The binder covers a surface built mainly of β-strands, with adjoining loops and a helical segment, on a DUF3575 domain-containing protein from an unclassified Prevotella. The binder itself is a 71-residue minibinder with two helices. All structures and binding effects described here are model predictions, and experiments might show otherwise.

Target sequence: MNIKKFVFVFLLMLLAGANQKVLGQSWTIRTNLAYDAMLIPSLGAEYALSDRHSISLMGTYNRFNSGDKKWKNWSVQPELRLWREAPFMGWFMGINVIGGGFNINNVRIGGLGDKHRQGYMMGTGLSVGYHKMLSTHWNLEFSLGADVLLTSYDRFNVGEYEGHFERGIVLPIGTGISLVYVIY

Starting binder sequence: QIKKIAALILIDQALSFELLDLQGELDDVEAKKEDKKEKDKKIKKIEKERDETIALAIQNQADIAKLIASL

Computed backbone of the complex, before any changes:
């Protein structure tokens, strides 16, 4: 099954859940404050599919250019969440997939910044989290996540092509504190 | 407790950057023309450090989970 077929099946499952008759279903929008603090703007939306399930879509992007420095990345992360009691309250567990791209040059953070790297990533992972209700419409989400990522990228040194790399890595994707607005 | 959780999340972010740094070191070793024996030795050292960093990240996430459970 290729990536296009996987995404299509996932979207069909999302549409099937959205057609369910639901009393008290709601939407949320959120931002991951930890990602935002790292200068990776994030925005997500989540829909309650049933009294115990929800579907989330989280996106990130940035585009920074300053002289010869470049920090560009984007990602899209759909996640299916299973709630212990009800959506948007208490504990949840999640299963996600993620896809994204990057183009990073001369950024000395993370060991990848000395050279130009551009490419794509995809992966899958698990999460666990907790919603603390602050008010009628505002929640604070604490989350932990871990994803296995496969990256495929080209590397350049001073404009010279150095090679193509394919690497697997485990990163704590989705770990953070998010501010959540609940739409009834 | 929320301040403590935030501090551990910052550590999680730092460990993520260290994992990316170690990946960059592996790429550097693979790109250089060196004797195979010397290259293999460097790779094993970097992979050991990566595995240790992963273990620290797992422990740090367990600590975060424990703090969240105490809310």
């Amino acid at each position: 099954m290729n990536i296009k077929k996987f995404v299509f099946v996932f979207l069909l499952m999302l549409l099937a859940g959205a057609n369910q008759k639901v009393l008290g279903q709601s939407w949320t929008i959120r931002t991951n404050l930890a990602y935002d603090a790292m200068l990776i703007p994030s925005l997500g939306a989540e829909y309650a599919l049933s009294d115990r399930h929800s579907i989330s879509l989280m996106g990130t992007y940035n585009r920074f250019n300053s002289g010869d420095k470049k920090w560009k990345n984007w990602s899209v992360q759909p996640e299916l969440r299973l709630w212990r009691e009800a959506p948007f309250m208490g504990w949840f567990m999640g299963i996600n997939v993620i896809g994204g791209g990057f183009n990073i040059n001369n950024v000395r953070i993370g060991g990848l910044g000395d050279k130009h790297r551009q490419g794509y990533m995809m992966g899958t992972g698990l999460s666990v989290g907790y919603h603390k209700m602050l008010s009628t419409h505002w929640n604070l989400e604490f989350s932990l996540g871990a994803d296995v990522l496969l990256t495929s990228y080209d590397r350049f040194n001073v404009g010279e092509y150095e090679g193509h790399f394919e690497r697997g890595i485990v990163l704590p994707i989705g770990t953070g504190i998010s501010l959540v607005y609940v739409i009834y | 407790q929320i301040k403590k959780i935030a501090a551990l999340i910052l550590i999680d972010q730092a460990l993520s950057f260290e994992l990316l740094d170690l990946q960059g070191e592996l790429d550097d070793v693979e790109a250089k023309k060196e004797d195979k024996k010397e290259k293999d030795k460097k790779i094993k050292k970097i992979e050991k450090e990566r595995d240790e960093t992963i273990a620290l990240a797992i422990q740090n996430q367990a600590d975060i989970a424990k703090l969240i459970a105490s809310l």

Each variant is made from the current lead, initially the starting design, and compared with it. Substitutions are always in the binder, and residues of the target are marked as such.

In the G24D/Q61V variant, the predicted bond with the target is weaker than in the current lead. G24, in the first helix, lies just within reach of target G111, R117 and R155. Q61, in the second, rests against target L144 and hydrogen-bonds to target T175 and the backbone of target G145. Valine cannot make those side-chain bonds, and aspartate may crowd the space beside position 24. The variant has no reliable pose, however, and either substitution could be responsible.

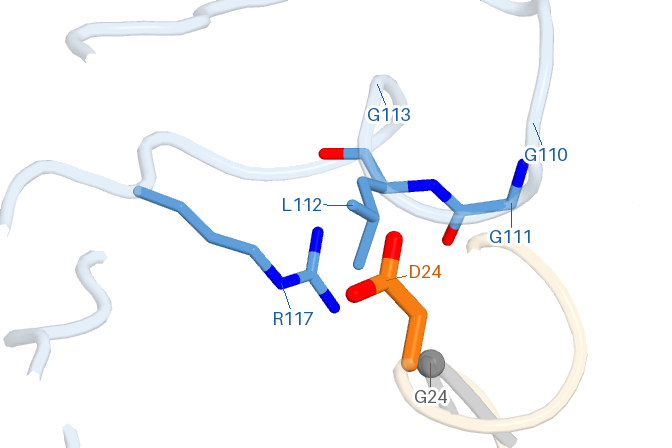
G24D, laid onto the earlier design's pose near target G111 and R117, with the old side chain gray, the new one orange and target residues blue. Only one of the repeated predictions is pictured each time, with dashes for its possible hydrogen bonds; the text goes by what most predictions agree on, which may be fewer bonds.

The D28K variant is predicted to associate less readily than the current lead. D28, in the first helix, forms a salt bridge with target R155. Lysine would set a positive charge against that arginine, a plausible cause, although the model cannot place this variant with confidence.

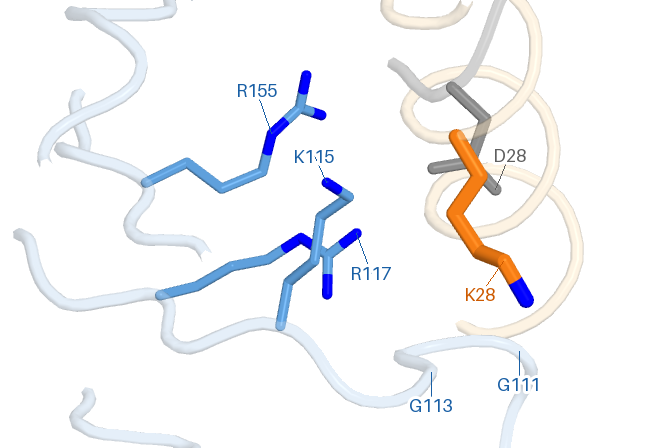
D28K with target K115, R117 and R155.

Computed scoring of D27M against the target places it below the current lead. D27 hydrogen-bonds to target Y153 and forms a salt bridge with target R167. The new pose is uncertain, but uncharged methionine can replace neither interaction, which suggests that this site favors a carboxylate.

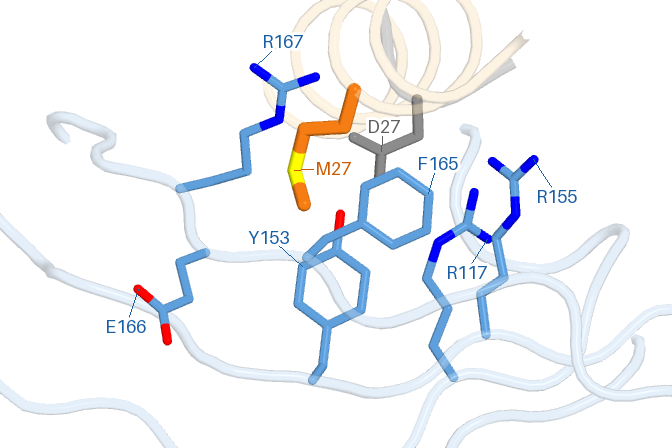
D27M, laid onto the earlier design's pose beside target Y153, R155 and R167.

The D12Y/A65W variant, modelled in complex with the target, appears to be a much weaker binder than the current lead. D12 in the first helix lies against target P172 and T175, while A65 in the second grazes target W91 and L144. Both become large aromatics that may not fit, though no dependable pose emerges to show a clash at either site.

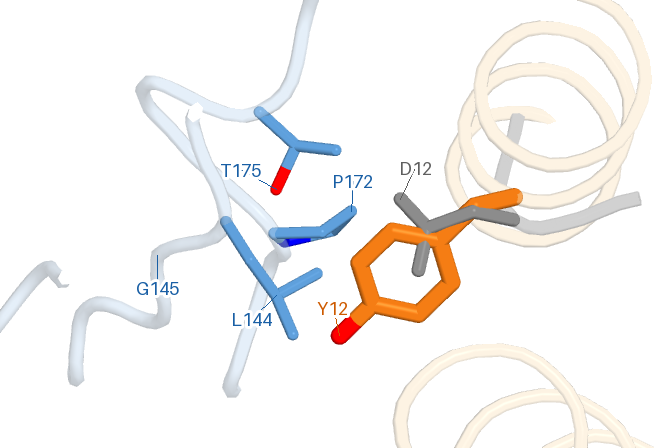
D12Y with target L144, P172 and T175.

In the Q13L/Q61Y variant, the predicted bond is far weaker than in the current lead. Q13, in the first helix, contacts target M38, and Q61 supplies the hydrogen bonds to target G145 and T175. Leucine removes a polar group, and tyrosine puts a rigid ring in place of a flexible amide. The binding geometry is unresolved, and the two effects cannot be separated.

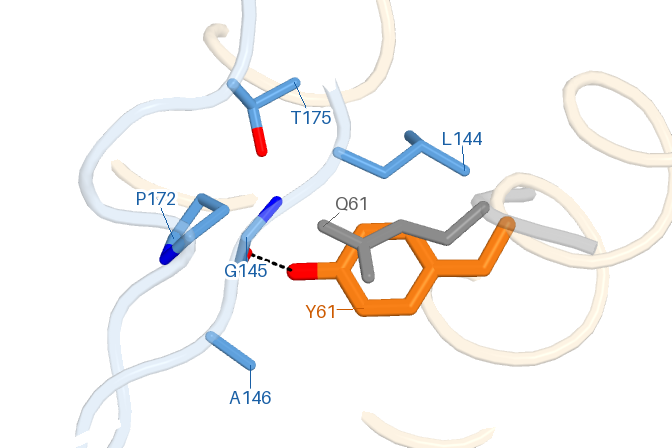
Q61Y with target L144, G145 and T175.

The L19N/L20F variant is expected to associate less readily than the current lead. In the first helix, L19 only brushes target I169 and V170, whereas L20 sits against target G110, I169 and L171. Phenylalanine may be too bulky there, or asparagine a poor partner for the hydrophobic strand. Without a trustworthy pose, both remain possible.

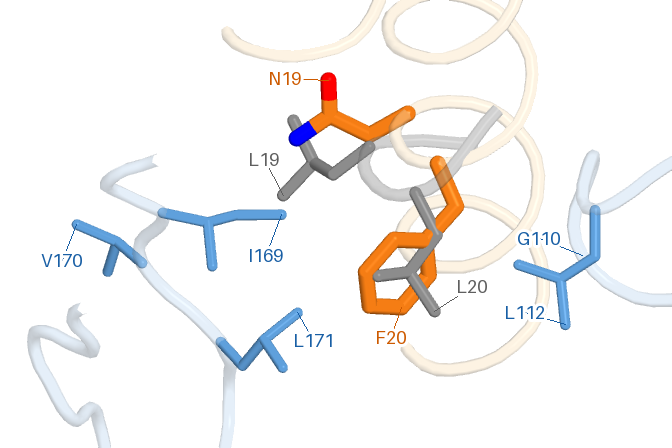
L19N and L20F with target I169, V170 and L171.

Computed scoring of L19H places it above the current lead. Where leucine makes only glancing contact, histidine settles against target I169, so its flat ring seems to suit this strand better. Elsewhere, binder F17 exchanges its contact with target I109 for one with target W71. L19H is carried forward.

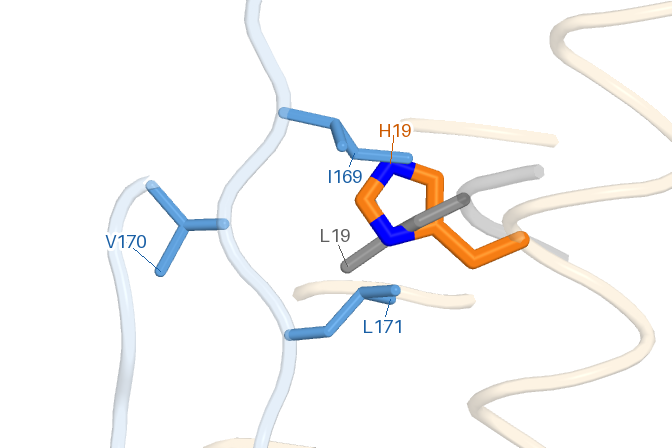
L19H with target I169, V170 and L171.

Modelled with the target, the I5L/L20N variant seems a much weaker binder than the current lead. I5, early in the first helix, contacts target F142 and I177, and L20 contacts target I169 and L171. The model finds no convincing placement for the variant. A polar asparagine against hydrophobic side chains is the likelier problem, but the altered branching at position 5 may also contribute.

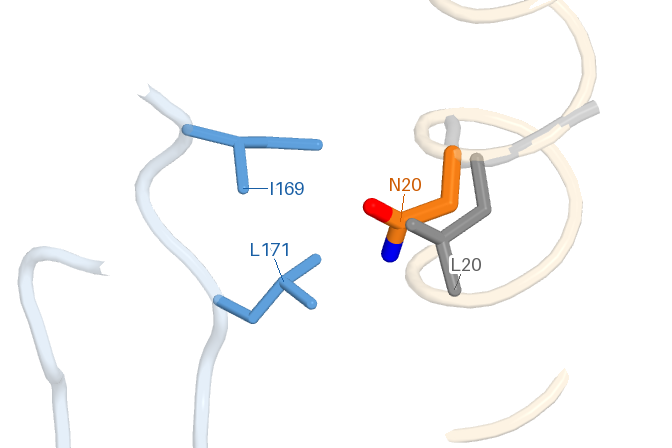
L20N, laid onto the earlier design's pose beside target I169 and L171.

In the F17L/Q23L variant, the predicted bond is stronger than in the current lead. Both positions are in the first helix. Leucine at 17 keeps the contact with target M38 and trades target W71 for I109. Leucine at 23, like glutamine, lies along target R167, but it also reaches L112 in a target loop. Binder D27 gains a salt bridge with target R117 as well. Added hydrophobic packing and charge pairing could both help, and neither substitution can be credited alone. The pair joins L19H in the lead.

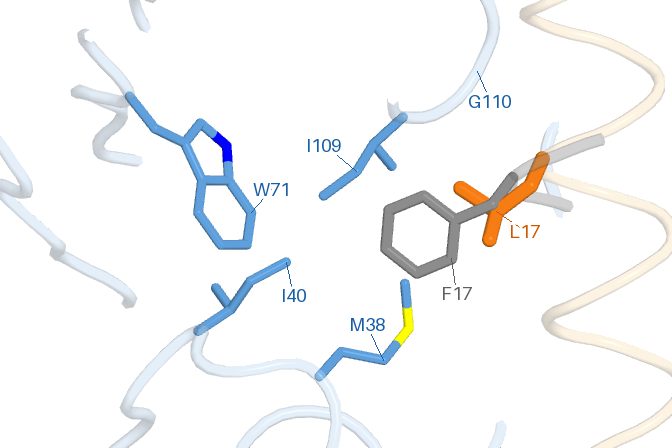
F17L with target M38, W71 and I109.

The D28K variant of this new lead is predicted to associate far less readily than the lead itself. Aspartate pairs with target R155 despite sitting near the like charge of target D114. Lysine forms a salt bridge with target D114 and gives up the one with R155. The arginine thus appears to be the more valuable partner, in keeping with the earlier D28K result.

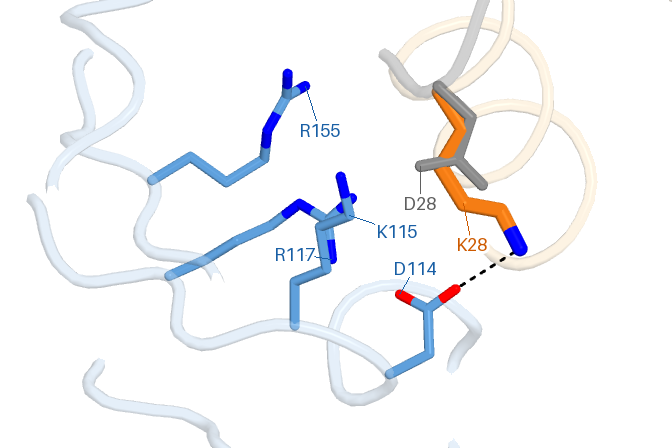
D28K with target D114, R117 and R155.

Computed scoring of A6Y/Q61A places it below the current lead. In the first helix, tyrosine turns a marginal contact with target I177 into a fuller one. Alanine at 61 loses the hydrogen bond to target T175 and scarcely reaches target L144. Those losses may outweigh the added packing, although the tyrosine is not tested alone.

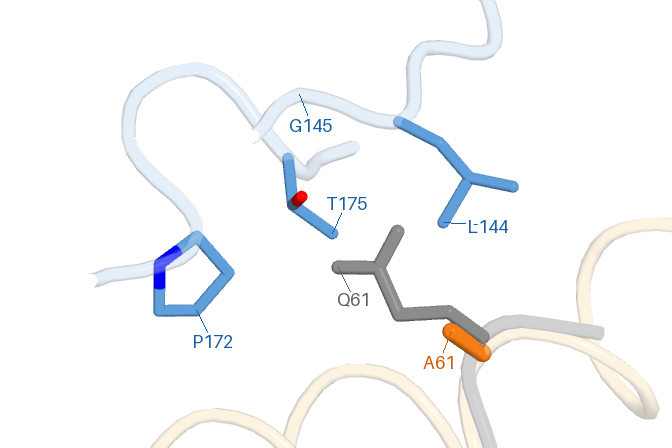
Q61A with target L144, G145 and T175.

The Q13R/Q61M variant, modelled in the complex, is seemingly a weaker binder than the current lead. Arginine keeps the contact with target M38, but hydrogen-bonds to the target backbone at P172 and T175, whereas Q13 in this lead bonds to it at A34. Methionine preserves packing against target L144 and loses the bond to target T175. Every variant so far that replaces Q61 fares worse, which points to a role for its amide, though each also carries a second substitution.

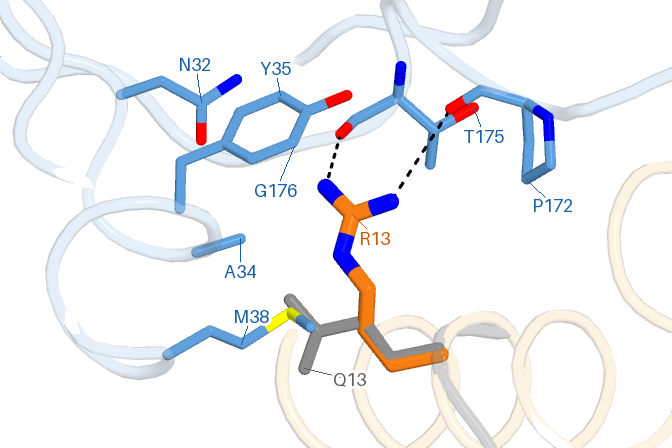
Q13R with target A34, M38, P172 and T175.

In the L17R/T53I variant, the predicted bond is stronger than in the current lead. L17 rests on target M38 and I109, while arginine only skims target I109 and G111. Position 53, in the second helix, makes no lasting contact with the target as either threonine or isoleucine. The contacts do not explain the gain, and both substitutions are carried forward.

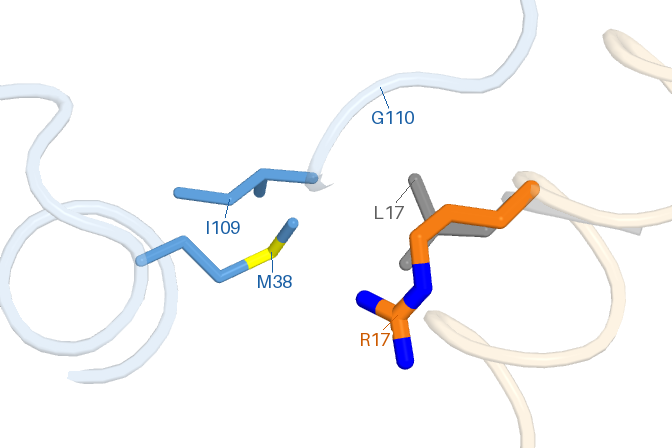
L17R with target M38, I109 and G110.

The A6V/L71Y variant is predicted to associate far less readily than the current lead. Valine, like alanine, hardly reaches target I177. At the binder's C-terminus, tyrosine keeps the contact of L71 with target F142 and adds one with target K132. Binder D21 gains a hydrogen bond to the backbone of target G111, while binder I2 loses contact with target F142. The larger ring may disturb packing around that phenylalanine, but these shifts do not clearly account for so large a decline.

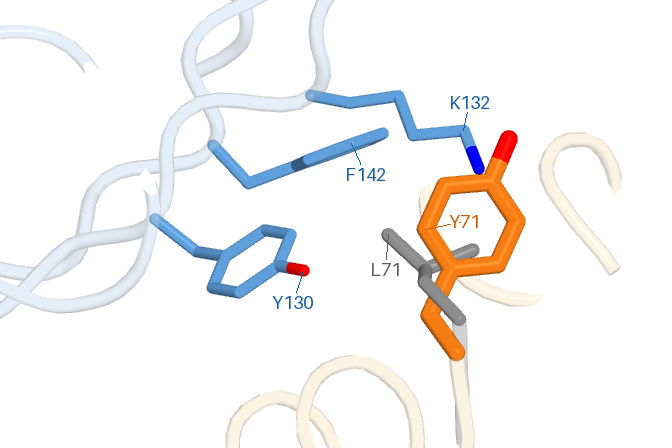
L71Y with target Y130, K132 and F142.

Computed scoring of H19V places it below the current lead. In this lead, H19 both contacts target I169 and hydrogen-bonds to the backbone of target V170. Valine keeps the packing but cannot form the bond, and the variant falls behind even though binder D28 no longer lies close to target D114. Since histidine also outperforms leucine, its polar ring probably offers something that aliphatic side chains lack here.

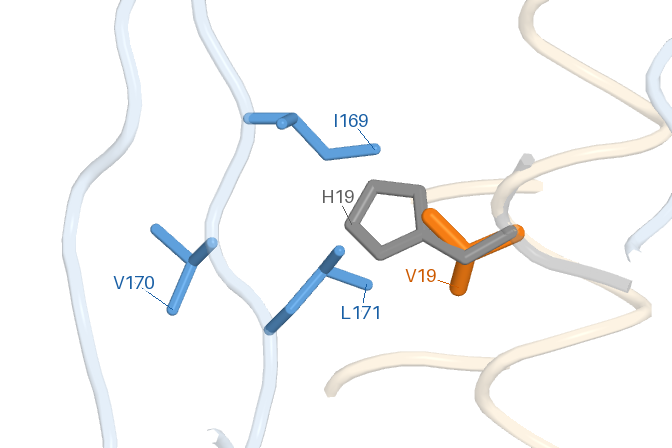
H19V with target I169, V170 and L171.

Modelled with the target, the I68L variant appears to be a weaker binder than the current lead. I68, late in the second helix, nestles against target W91, Y130 and F142. Leucine retains W91 and F142 but loses Y130, and binder I5 loses its contact with target I177. Because the two side chains are isomers, shape probably matters in this aromatic patch as well as hydrophobicity.

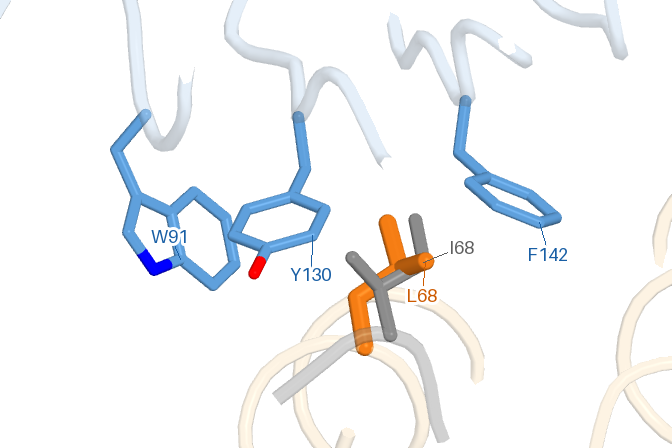
I68L with target W91, Y130 and F142.

The best design overall is the lead that carries F17R/L19H/Q23L/T53I relative to the start. It is predicted to bind far better than the starting design, and its interface is modelled with confidence.

Final binder sequence: QIKKIAALILIDQALSREHLDLLGELDDVEAKKEDKKEKDKKIKKIEKERDEIIALAIQNQADIAKLIASL

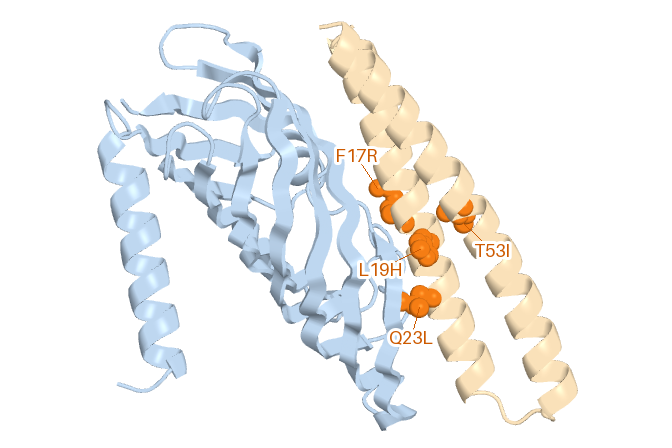
The whole final complex, with the target pale blue, the binder pale orange and the side chains that differ from the start shown as orange spheres.

Against this target, the predictions favor a binder that combines close hydrophobic packing with well-placed acidic and polar groups. Binder I2, I5, I9, I64, I68 and L71 cover the strand surface formed by target W91, Y130, F142, L144 and I177, with isoleucine preferred to leucine at 68. Leucines at 20 and 23 cover target L112, I169 and L171, although their individual contributions are not isolated. Binder D27, D28 and E30 supply negative charge to target R117, R155 and R167, and single substitutions support keeping aspartate at 27 and 28. Histidine is favored at 19, where it can both pack and bond to the target backbone. Glutamine remains the best-supported choice at 13 and 61, on the weaker evidence of paired substitutions.

The predictions argue against lysine at 28, methionine at 27, and leucine or valine at 19. More tentatively, they disfavor phenylalanine or asparagine at 20 and large aromatics at 6, 12, 61, 65 and 71, all of which appear only alongside another substitution.